Nanobody substitutions against a DUF5615 domain-containing protein

The target is a DUF5615 domain-containing protein from unclassified Betaproteobacteria, and the sequence here may be one domain of it. The site is a largely nonpolar surface formed by two helical stretches and an adjoining loop.

Target sequence: MATTMRVLLDESVPKAFGFSLAPHFVRTAQAAGFGGLLNGELLAALKAADYEVLITFDQNLPYQQNSNLPVPVVVLRAKNNRIETALRFVPEVLALLAAPLKPGVIVLDSDA

Starting binder, a nanobody (VHH) of 112 residues: EVQLVESGGGLVQAGGSLRLSCVASGIGANTDYMAWYRQPPGNERDWVATIIGKFIRYADSVKGRFTVSRDNAKNTLYLQMNSLEPEDTATYYCWDLVREIWGQGTLVTVSS

This is the structural model for those sequences.
């Protein structure tokens, strides 16, 4: 049985990265109707819309929050956010999505 | 620019096999970051497989029956389809994850 997650990509993550996570349900913040929301507003909105994970290249996003994060936030740490760079994270992201995650920050580092 | 051309589709009896090809051509073409999708008649495109360098992942419905391979010298991605079933009937597409382009598709019809 395949476990599927509802995943949101913030504006820093290339849209095409979402195809690499199939069959998970993946949307960008813009496609989900959350374009232009500040980080705290974004986190509240995605939780209210039943998204289960936020993926971002923005290393500062989780540390700009004063309180507990409402969902797991996966931070992709790399030199840039080009699609080729993002794709290198796919095995690790899929491994994380294979099981329930607790709210909090998860940092994945690029070795490239 | 890069173009993708699928071939190898056709009519086959249930239990049979087909091998599809996806040729990438143009300056900078490669098959490093690809996916296979299929569109059954009257339905949406379904994910079949994702290829990210050496990392290859299959949809549960085809796992064990379909195998991806590539010939880098020819910039060609292959989909070997064994033990075909009528529900595998679809137009098969390759997708370039980096360049965000689709091929034109090749029709596979599996008769019972």
């Amino acid at each position: 049985m395949a476990t599927t997650m509802r995943v949101l990509l913030d504006e820093s993550v290339p849209k095409a990265f979402g195809f690499s996570l199939a069959p998970h349900f993946v949307r960008t913040a813009q496609a989900a109707g959350f374009g232009g929301l500040l980080n705290g507003e974004l986190l509240a909105a995605l939780k209210a819309a039943d998204y289960e994970v936020l993926i971002t290249f923005d290393q500062n996003l989780p540390y700009q929050q004063n309180s507990n994060l409402p969902v797991p936030v996966v931070v992709l740490r790399a030199k840039n956010n080009r699609i080729e760079t993002a794709l290198r994270f796919v095995p690790e992201v899929l491994a994380l999505l294979a099981a329930p995650l607790k709210p909090g920050v998860i940092v994945l580092d690029s070795d490239a | 620019e890069v173009q993708l051309v699928e071939s190898g589709g056709g009519l086959v009896q249930a239990g049979g096999s087909l091998r599809l090809s996806c040729v990438a051509s143009g300056i900078g073409a490669n098959t490093d970051y690809m996916a296979w999708y299929r569109q059954p008649p009257g339905n949406e495109r379904d994910w079949v497989a994702t290829i990210i360098g050496k990392f290859i992942r299959y949809a549960d419905s085809v796992k064990g029956r379909f195998t991806v391979s590539r010939d880098n010298a020819k910039n060609t991605l292959y989909l070997q389809m064994n033990s075909l079933e009528p529900e595998d009937t679809a137009t098969y597409y390759c997708w370039d994850l980096v360049r965000e382009i689709w091929g034109q598709g090749t029709l596979v019809t599996v008769s019972s």

Numbering is sequential along each chain and follows no antibody scheme. All structures and binding outcomes here are computed predictions, with nothing measured in an assay.

In the starting model, binder Y37, W95 and L97 surround target F19, while binder Y33, I52 and F55 cover the patch around target L87, V90 and L94. Binder R57 hydrogen bonds to the backbone of target S20 and A22. Each trial alters the reference, meaning the best binder so far, and is compared with it.

1. Y33->S and R57->K, when placed in the starting design, shift predicted binding favorably. In CDR1, the small serine only grazes target L87, where tyrosine rested. In CDR2, lysine stays against target L94 but lacks arginine's backbone hydrogen bonds. Binder L97 gains target S20, and binder V98 leaves target I83. The contacts do not clearly explain the gain, and neither substitution can be credited alone. Both enter the reference.

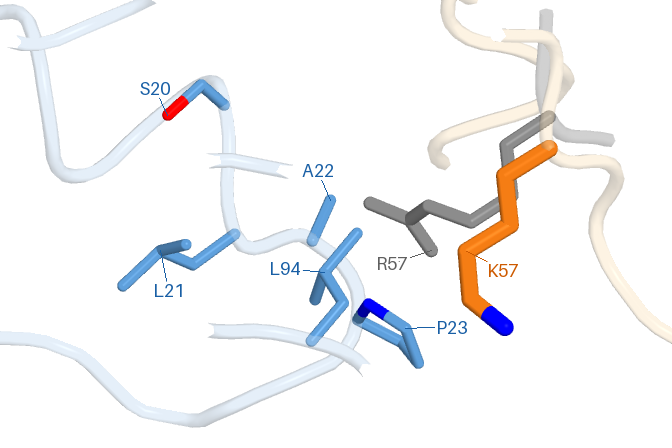
R57->K near target S20, A22 and L94, with the old side chain gray, the new one orange and target residues blue. Only one of the repeated predictions is pictured each time, with dashes for its possible hydrogen bonds; the text counts only contacts that most of the models share.

2. S33->R, I52->D and F55->Y leave the nanobody a far weaker predicted binder. Binder I52 and F55 previously covered target L87, V90, P91 and L94, and the variant has no reliable placement. Putting charges beside this nonpolar patch is a plausible cause, though the three effects cannot be separated. The reference stands.

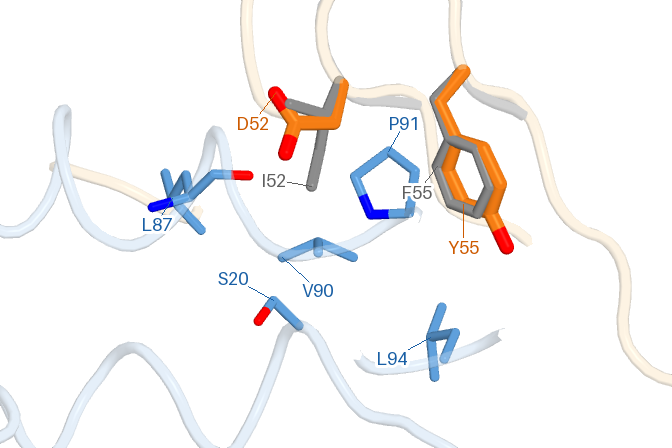
F55->Y and I52->D near target L87, V90 and L94, with the variant laid onto the earlier pose.

3. In silico, the affinity of the variant with L97->Y and V98->L declines relative to the reference. In CDR3, Y97 keeps target F19 and S20, L98 keeps target E84, and both now reach target L87. Binder framework residue Y37 loses target F19. The added bulk may disturb the fit, and the pair is not kept.

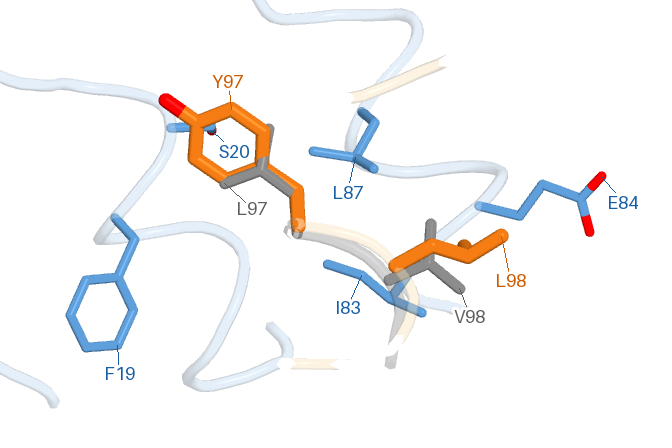
L97->Y and V98->L beside target F19, S20, E84 and L87.

4. Once L97->Y is introduced alone, the modelled interaction persists at about the same strength. Tyrosine retains leucine's contacts with target F19 and S20 and adds target L87, while binder Y37 again loses target F19. Gain and loss may cancel. The reference keeps L97.

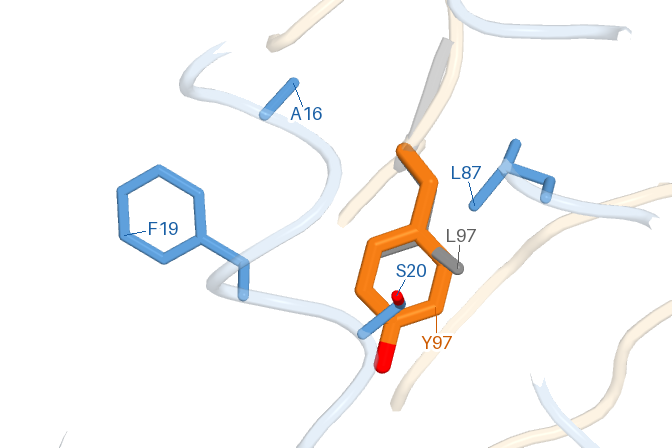
L97->Y among target A16, F19, S20 and L87.

5. V98->L, placed alone in the reference, shifts predicted binding unfavorably. Valine contacts target E84, whereas the longer leucine also reaches target I83 and L87. Binder Y37 loses target F19, as in trial 4, so that loss alone cannot explain the decline. The result points to L98 as the liability in trial 3, and V98 stays.

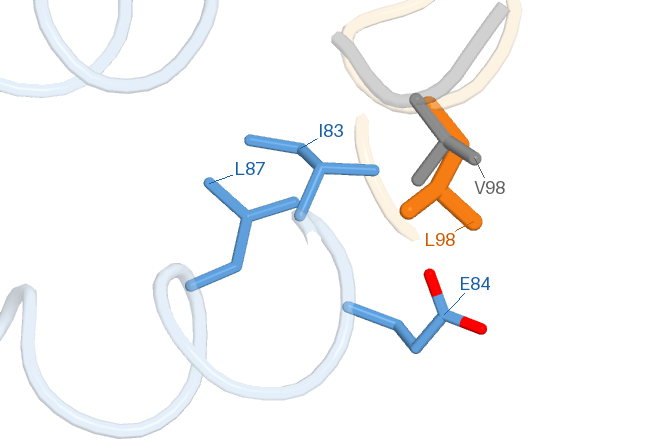
V98->L beside target I83, E84 and L87.

6. E100->R leaves the design a much weaker binder in the prediction. The CDR3 glutamate lies against target A16, and with arginine the complex cannot be modelled with confidence. Target K15 is nearby, so reversing the charge may turn attraction into repulsion. E100 is retained.

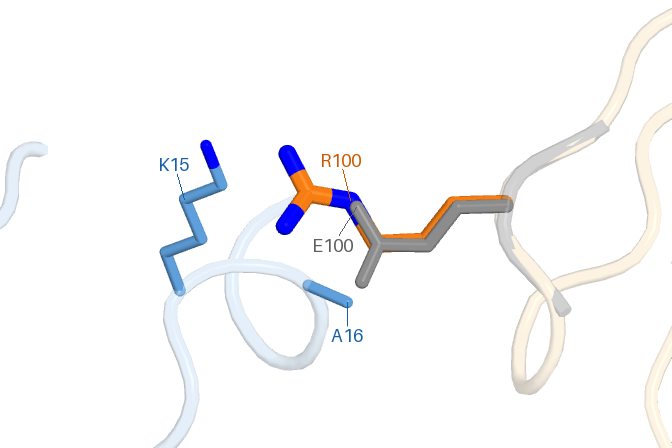
E100->R near target K15 and A16, with the variant laid onto the earlier pose.

7. The computed affinity of the F55->L variant falls far below that of the reference. Phenylalanine spans target V90, P91 and L94, while the leucine variant finds no dependable binding arrangement. Leucine is also nonpolar, which suggests that the ring's size and flat shape matter here. F55 stays.

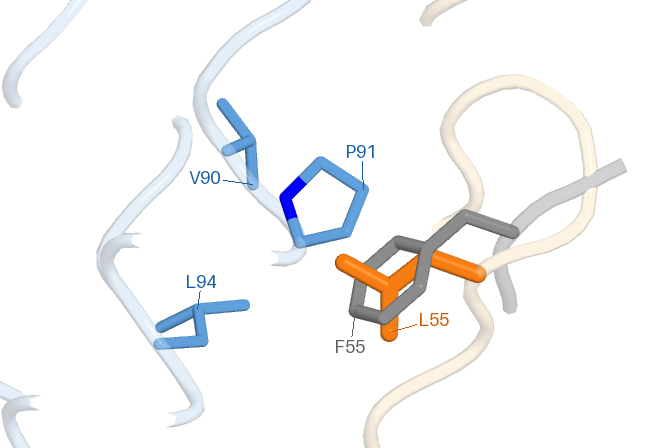
F55->L with target V90, P91 and L94.

8. Once W95->Y is introduced, the predicted interaction strengthens. Both aromatic side chains lie against target F19 from the base of CDR3. The smaller ring may fit more comfortably, but the unchanged contacts do not establish a reason. Y95 joins S33 and K57 in the reference.

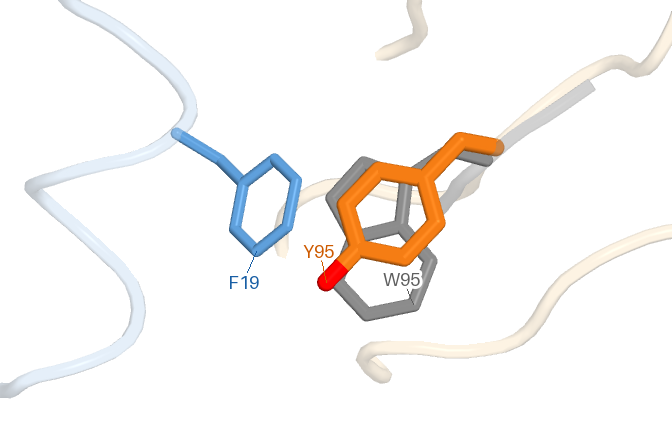
W95->Y next to target F19.

9. V98->L, when placed in this updated reference, shifts modelled binding unfavorably. Leucine again extends from target E84 to I83 and L87. This time binder I52 loses target L87 and binder F55 loses target V90, suggesting that leucine unsettles CDR2 packing in this pose. It is not kept.

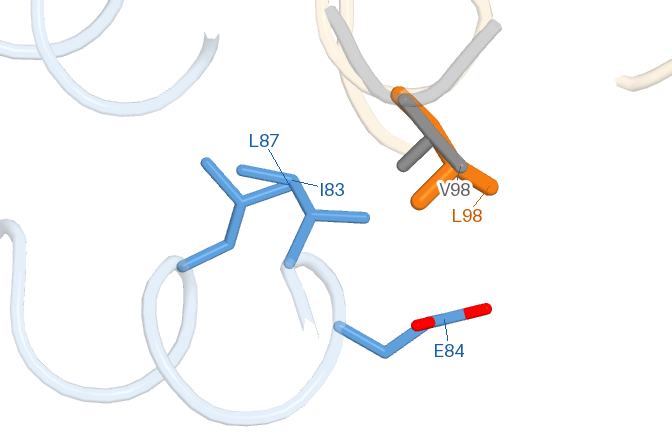
V98->L with target I83, E84 and L87.

10. L97->F and E100->Y leave the nanobody a far weaker binder by prediction. The original residues touch target F19, S20 and A16, and the variant has no trustworthy placement. Losing the negative charge at binder position 100 would fit trial 6 as well, but F97 may contribute. The reference is unchanged.

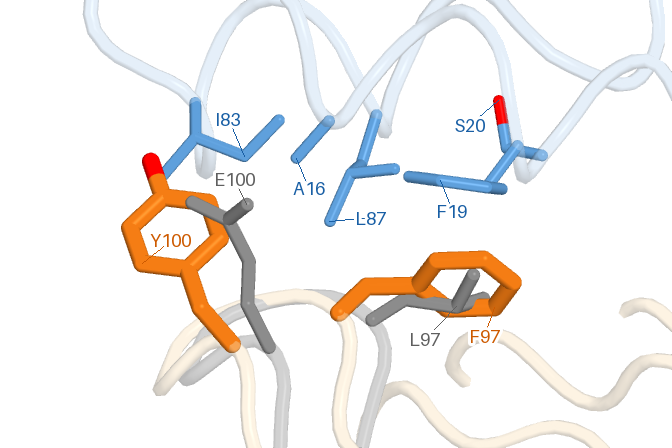
L97->F and E100->Y near target A16, F19, S20 and L87.

11. In silico, the K57->R variant's affinity declines relative to the reference. Arginine keeps target L94 and restores the hydrogen bonds to the backbone of target S20 and A22, but the binder moves. Binder F55 gains target S20 and L87 and gives up P91, binder I52 leaves target V90, and binder Y37 leaves target F19. The hydrogen bonds apparently do not repay the lost packing, and K57 stays.

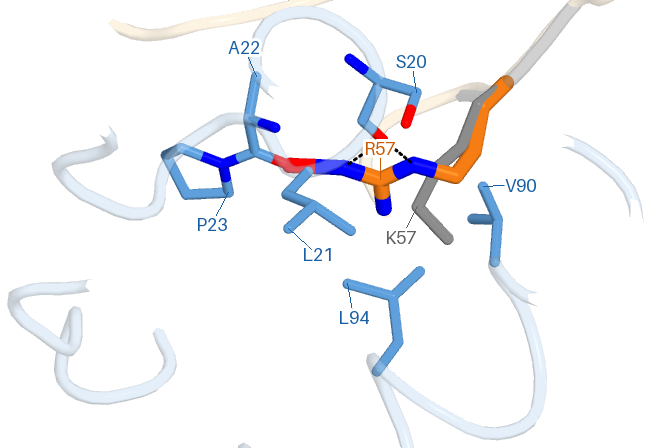
K57->R near target S20, A22 and L94, with the old binder laid onto the new pose.

12. Once F55->L and K57->N are introduced, the predicted interaction weakens sharply. Both original residues lean on target L94, with the ring also covering target V90 and P91. Both replacements are smaller, and no clear binding mode emerges. Given trial 7, F55->L could be enough to explain this. Neither is kept.

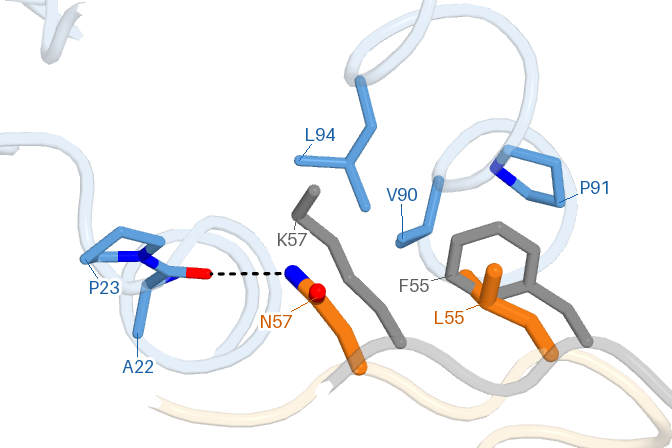
F55->L and K57->N with target A22, P23, V90, P91 and L94.

13. K54->R, F55->L and Y95->W, when placed in the reference, shift predicted binding very unfavorably. Binder K54 has no consistent target contact, but F55 covers the patch around target V90, and Y95 meets target F19. The variant's placement is uncertain. Removing the F55 ring and undoing trial 8 are the likelier causes, and the reference stands.

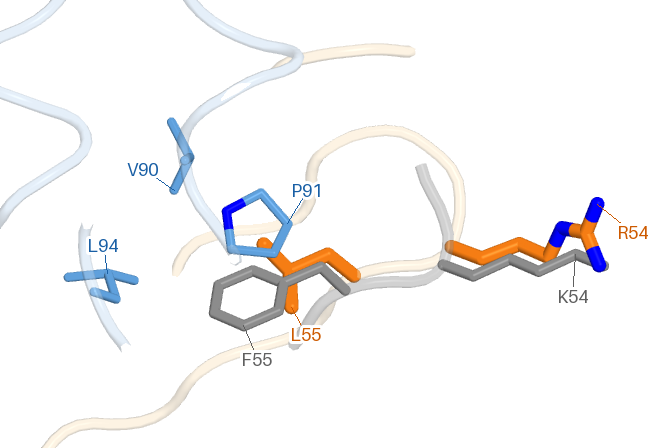
F55->L and K54->R with target V90, P91 and L94.

14. K57->R, L97->Y and V98->L leave the design a stronger predicted binder. Arginine adds hydrogen bonds to the backbone of target S20 and A22 while keeping L94, and the binder repositions. Binder Y97 holds target F19 but no longer S20, and position 98 switches from target E84 to F19. Binder S33 and I52 also reach target F19, with I52 gaining target S20. Binder Y37, I52 and F55 lose target F19, V90 and P91, respectively. None of these substitutions helps alone in earlier trials, so they appear to cooperate, perhaps because arginine favors a pose in which the larger CDR3 residues can enclose target F19. All three enter the reference.

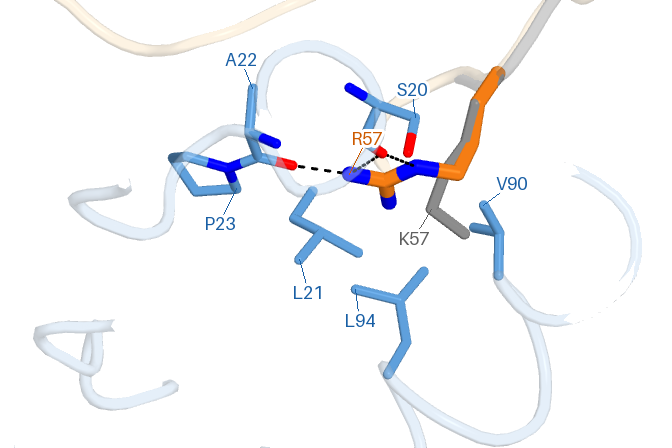
K57->R beside target S20, A22 and L94, with the old binder laid onto the new pose.

15. With R57->F, Y97->V and L98->M, computed affinity drops steeply relative to the reference. The variant cannot be placed reliably. Phenylalanine's side chain cannot donate arginine's hydrogen bonds to the target backbone, and the other substitutions reshape two contacts with target F19. Either effect could matter, and none of the three is kept.

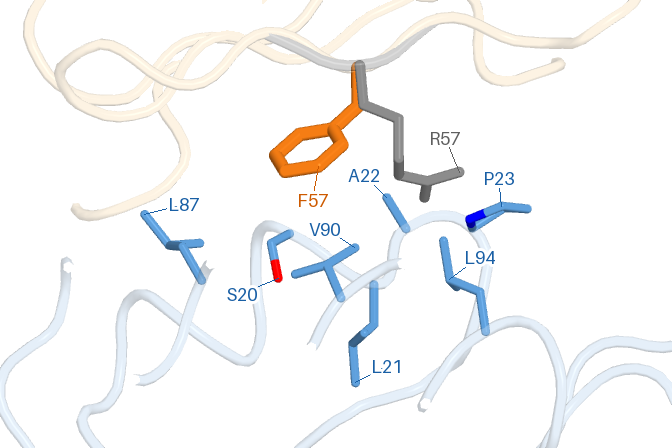
R57->F near target S20, A22 and L94, with the variant laid onto the earlier pose.

16. Once T50->S, I52->V and Y97->F are introduced, the modelled interaction weakens. Binder position 50 loses its glancing contact with target F19 and A22, and position 52 trades target A16, F19 and S20 for L87. Binder F97 keeps target F19 and adds S20. As the pose changes, binder F55 moves from target S20 and L87 to P91 and L94, and target F19 gains binder Y95 but loses binder S33. The smaller CDR2 residues may fill the space around target F19 less well, though no substitution is isolated. The reference stands.

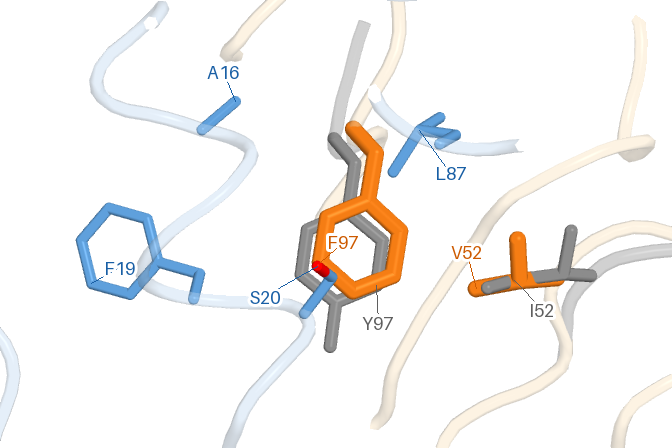
Y97->F and I52->V near target A16, F19, S20 and L87, with the old binder laid onto the new pose.

17. R57->M, when placed in the reference, shifts predicted binding very unfavorably. Methionine loses the backbone hydrogen bonds and only brushes target P23 and L94. The binder slides, with S33 and I52 leaving target F19, I52 exchanging target S20 for V90, and F55 gaining target P91 and L94. This single substitution suggests that arginine's polar tip anchors the reference pose, so R57 stays.

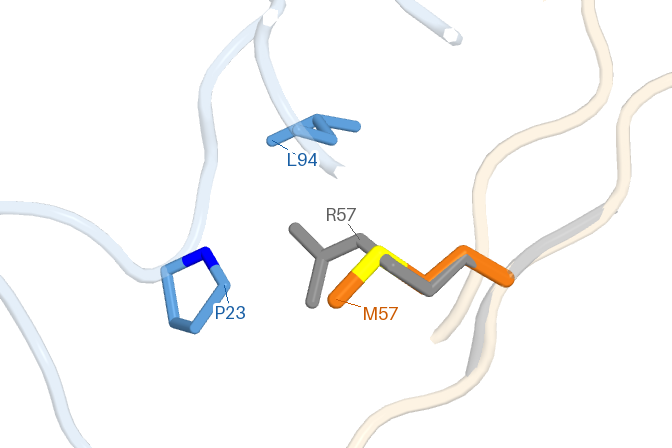
R57->M near target P23 and L94, with the old binder laid onto the new pose.

18. I52->W and L98->Q leave the nanobody a much weaker predicted binder. Both original residues press against target F19, with isoleucine also touching target A16 and S20, and the variant has no well-defined placement. Tryptophan may be too large for that space, or glutamine too polar. Neither is kept.

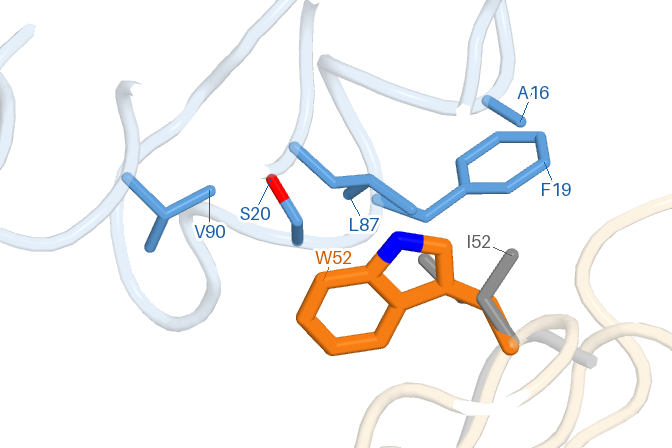
I52->W near target A16, F19 and S20, with the variant laid onto the earlier pose.

The best design overall comes from trial 14 and is predicted to bind far better than the start. It carries Y33->S, W95->Y, L97->Y and V98->L, with the original arginine back at position 57.

Final sequence: EVQLVESGGGLVQAGGSLRLSCVASGIGANTDSMAWYRQPPGNERDWVATIIGKFIRYADSVKGRFTVSRDNAKNTLYLQMNSLEPEDTATYYCYDYLREIWGQGTLVTVSS

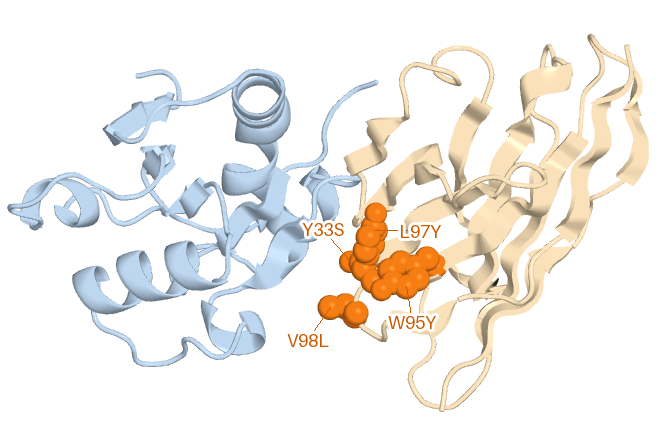
The whole final complex, with the target pale blue, the binder pale orange and side chains that differ from the start as orange spheres.

The predictions favor a binder that surrounds target F19 while holding the backbone of target S20 and A22. On the binder, small S33, branched I52, aromatic Y97 and nonpolar L98 enclose that ring, and R57 supplies the hydrogen bonds. R57, Y97 and L98 are favored as a set, since arginine or leucine alone lowers predicted binding. Binder F55 lays a ring across target S20, L87 and V90, and binder W47, never varied, covers target A22 and P23. Tyrosine is preferred to tryptophan at binder position 95, and glutamate to arginine at 100, although both comparisons come from the earlier pose.

The predictions disfavor replacing binder F55, putting a nonpolar residue at position 57, or removing the negative charge at 100. Charged, smaller or much larger residues at binder position 52 also fare poorly, though each appears only alongside other substitutions. Extra reach from CDR3 toward target I83 and L87 brings no predicted benefit by itself.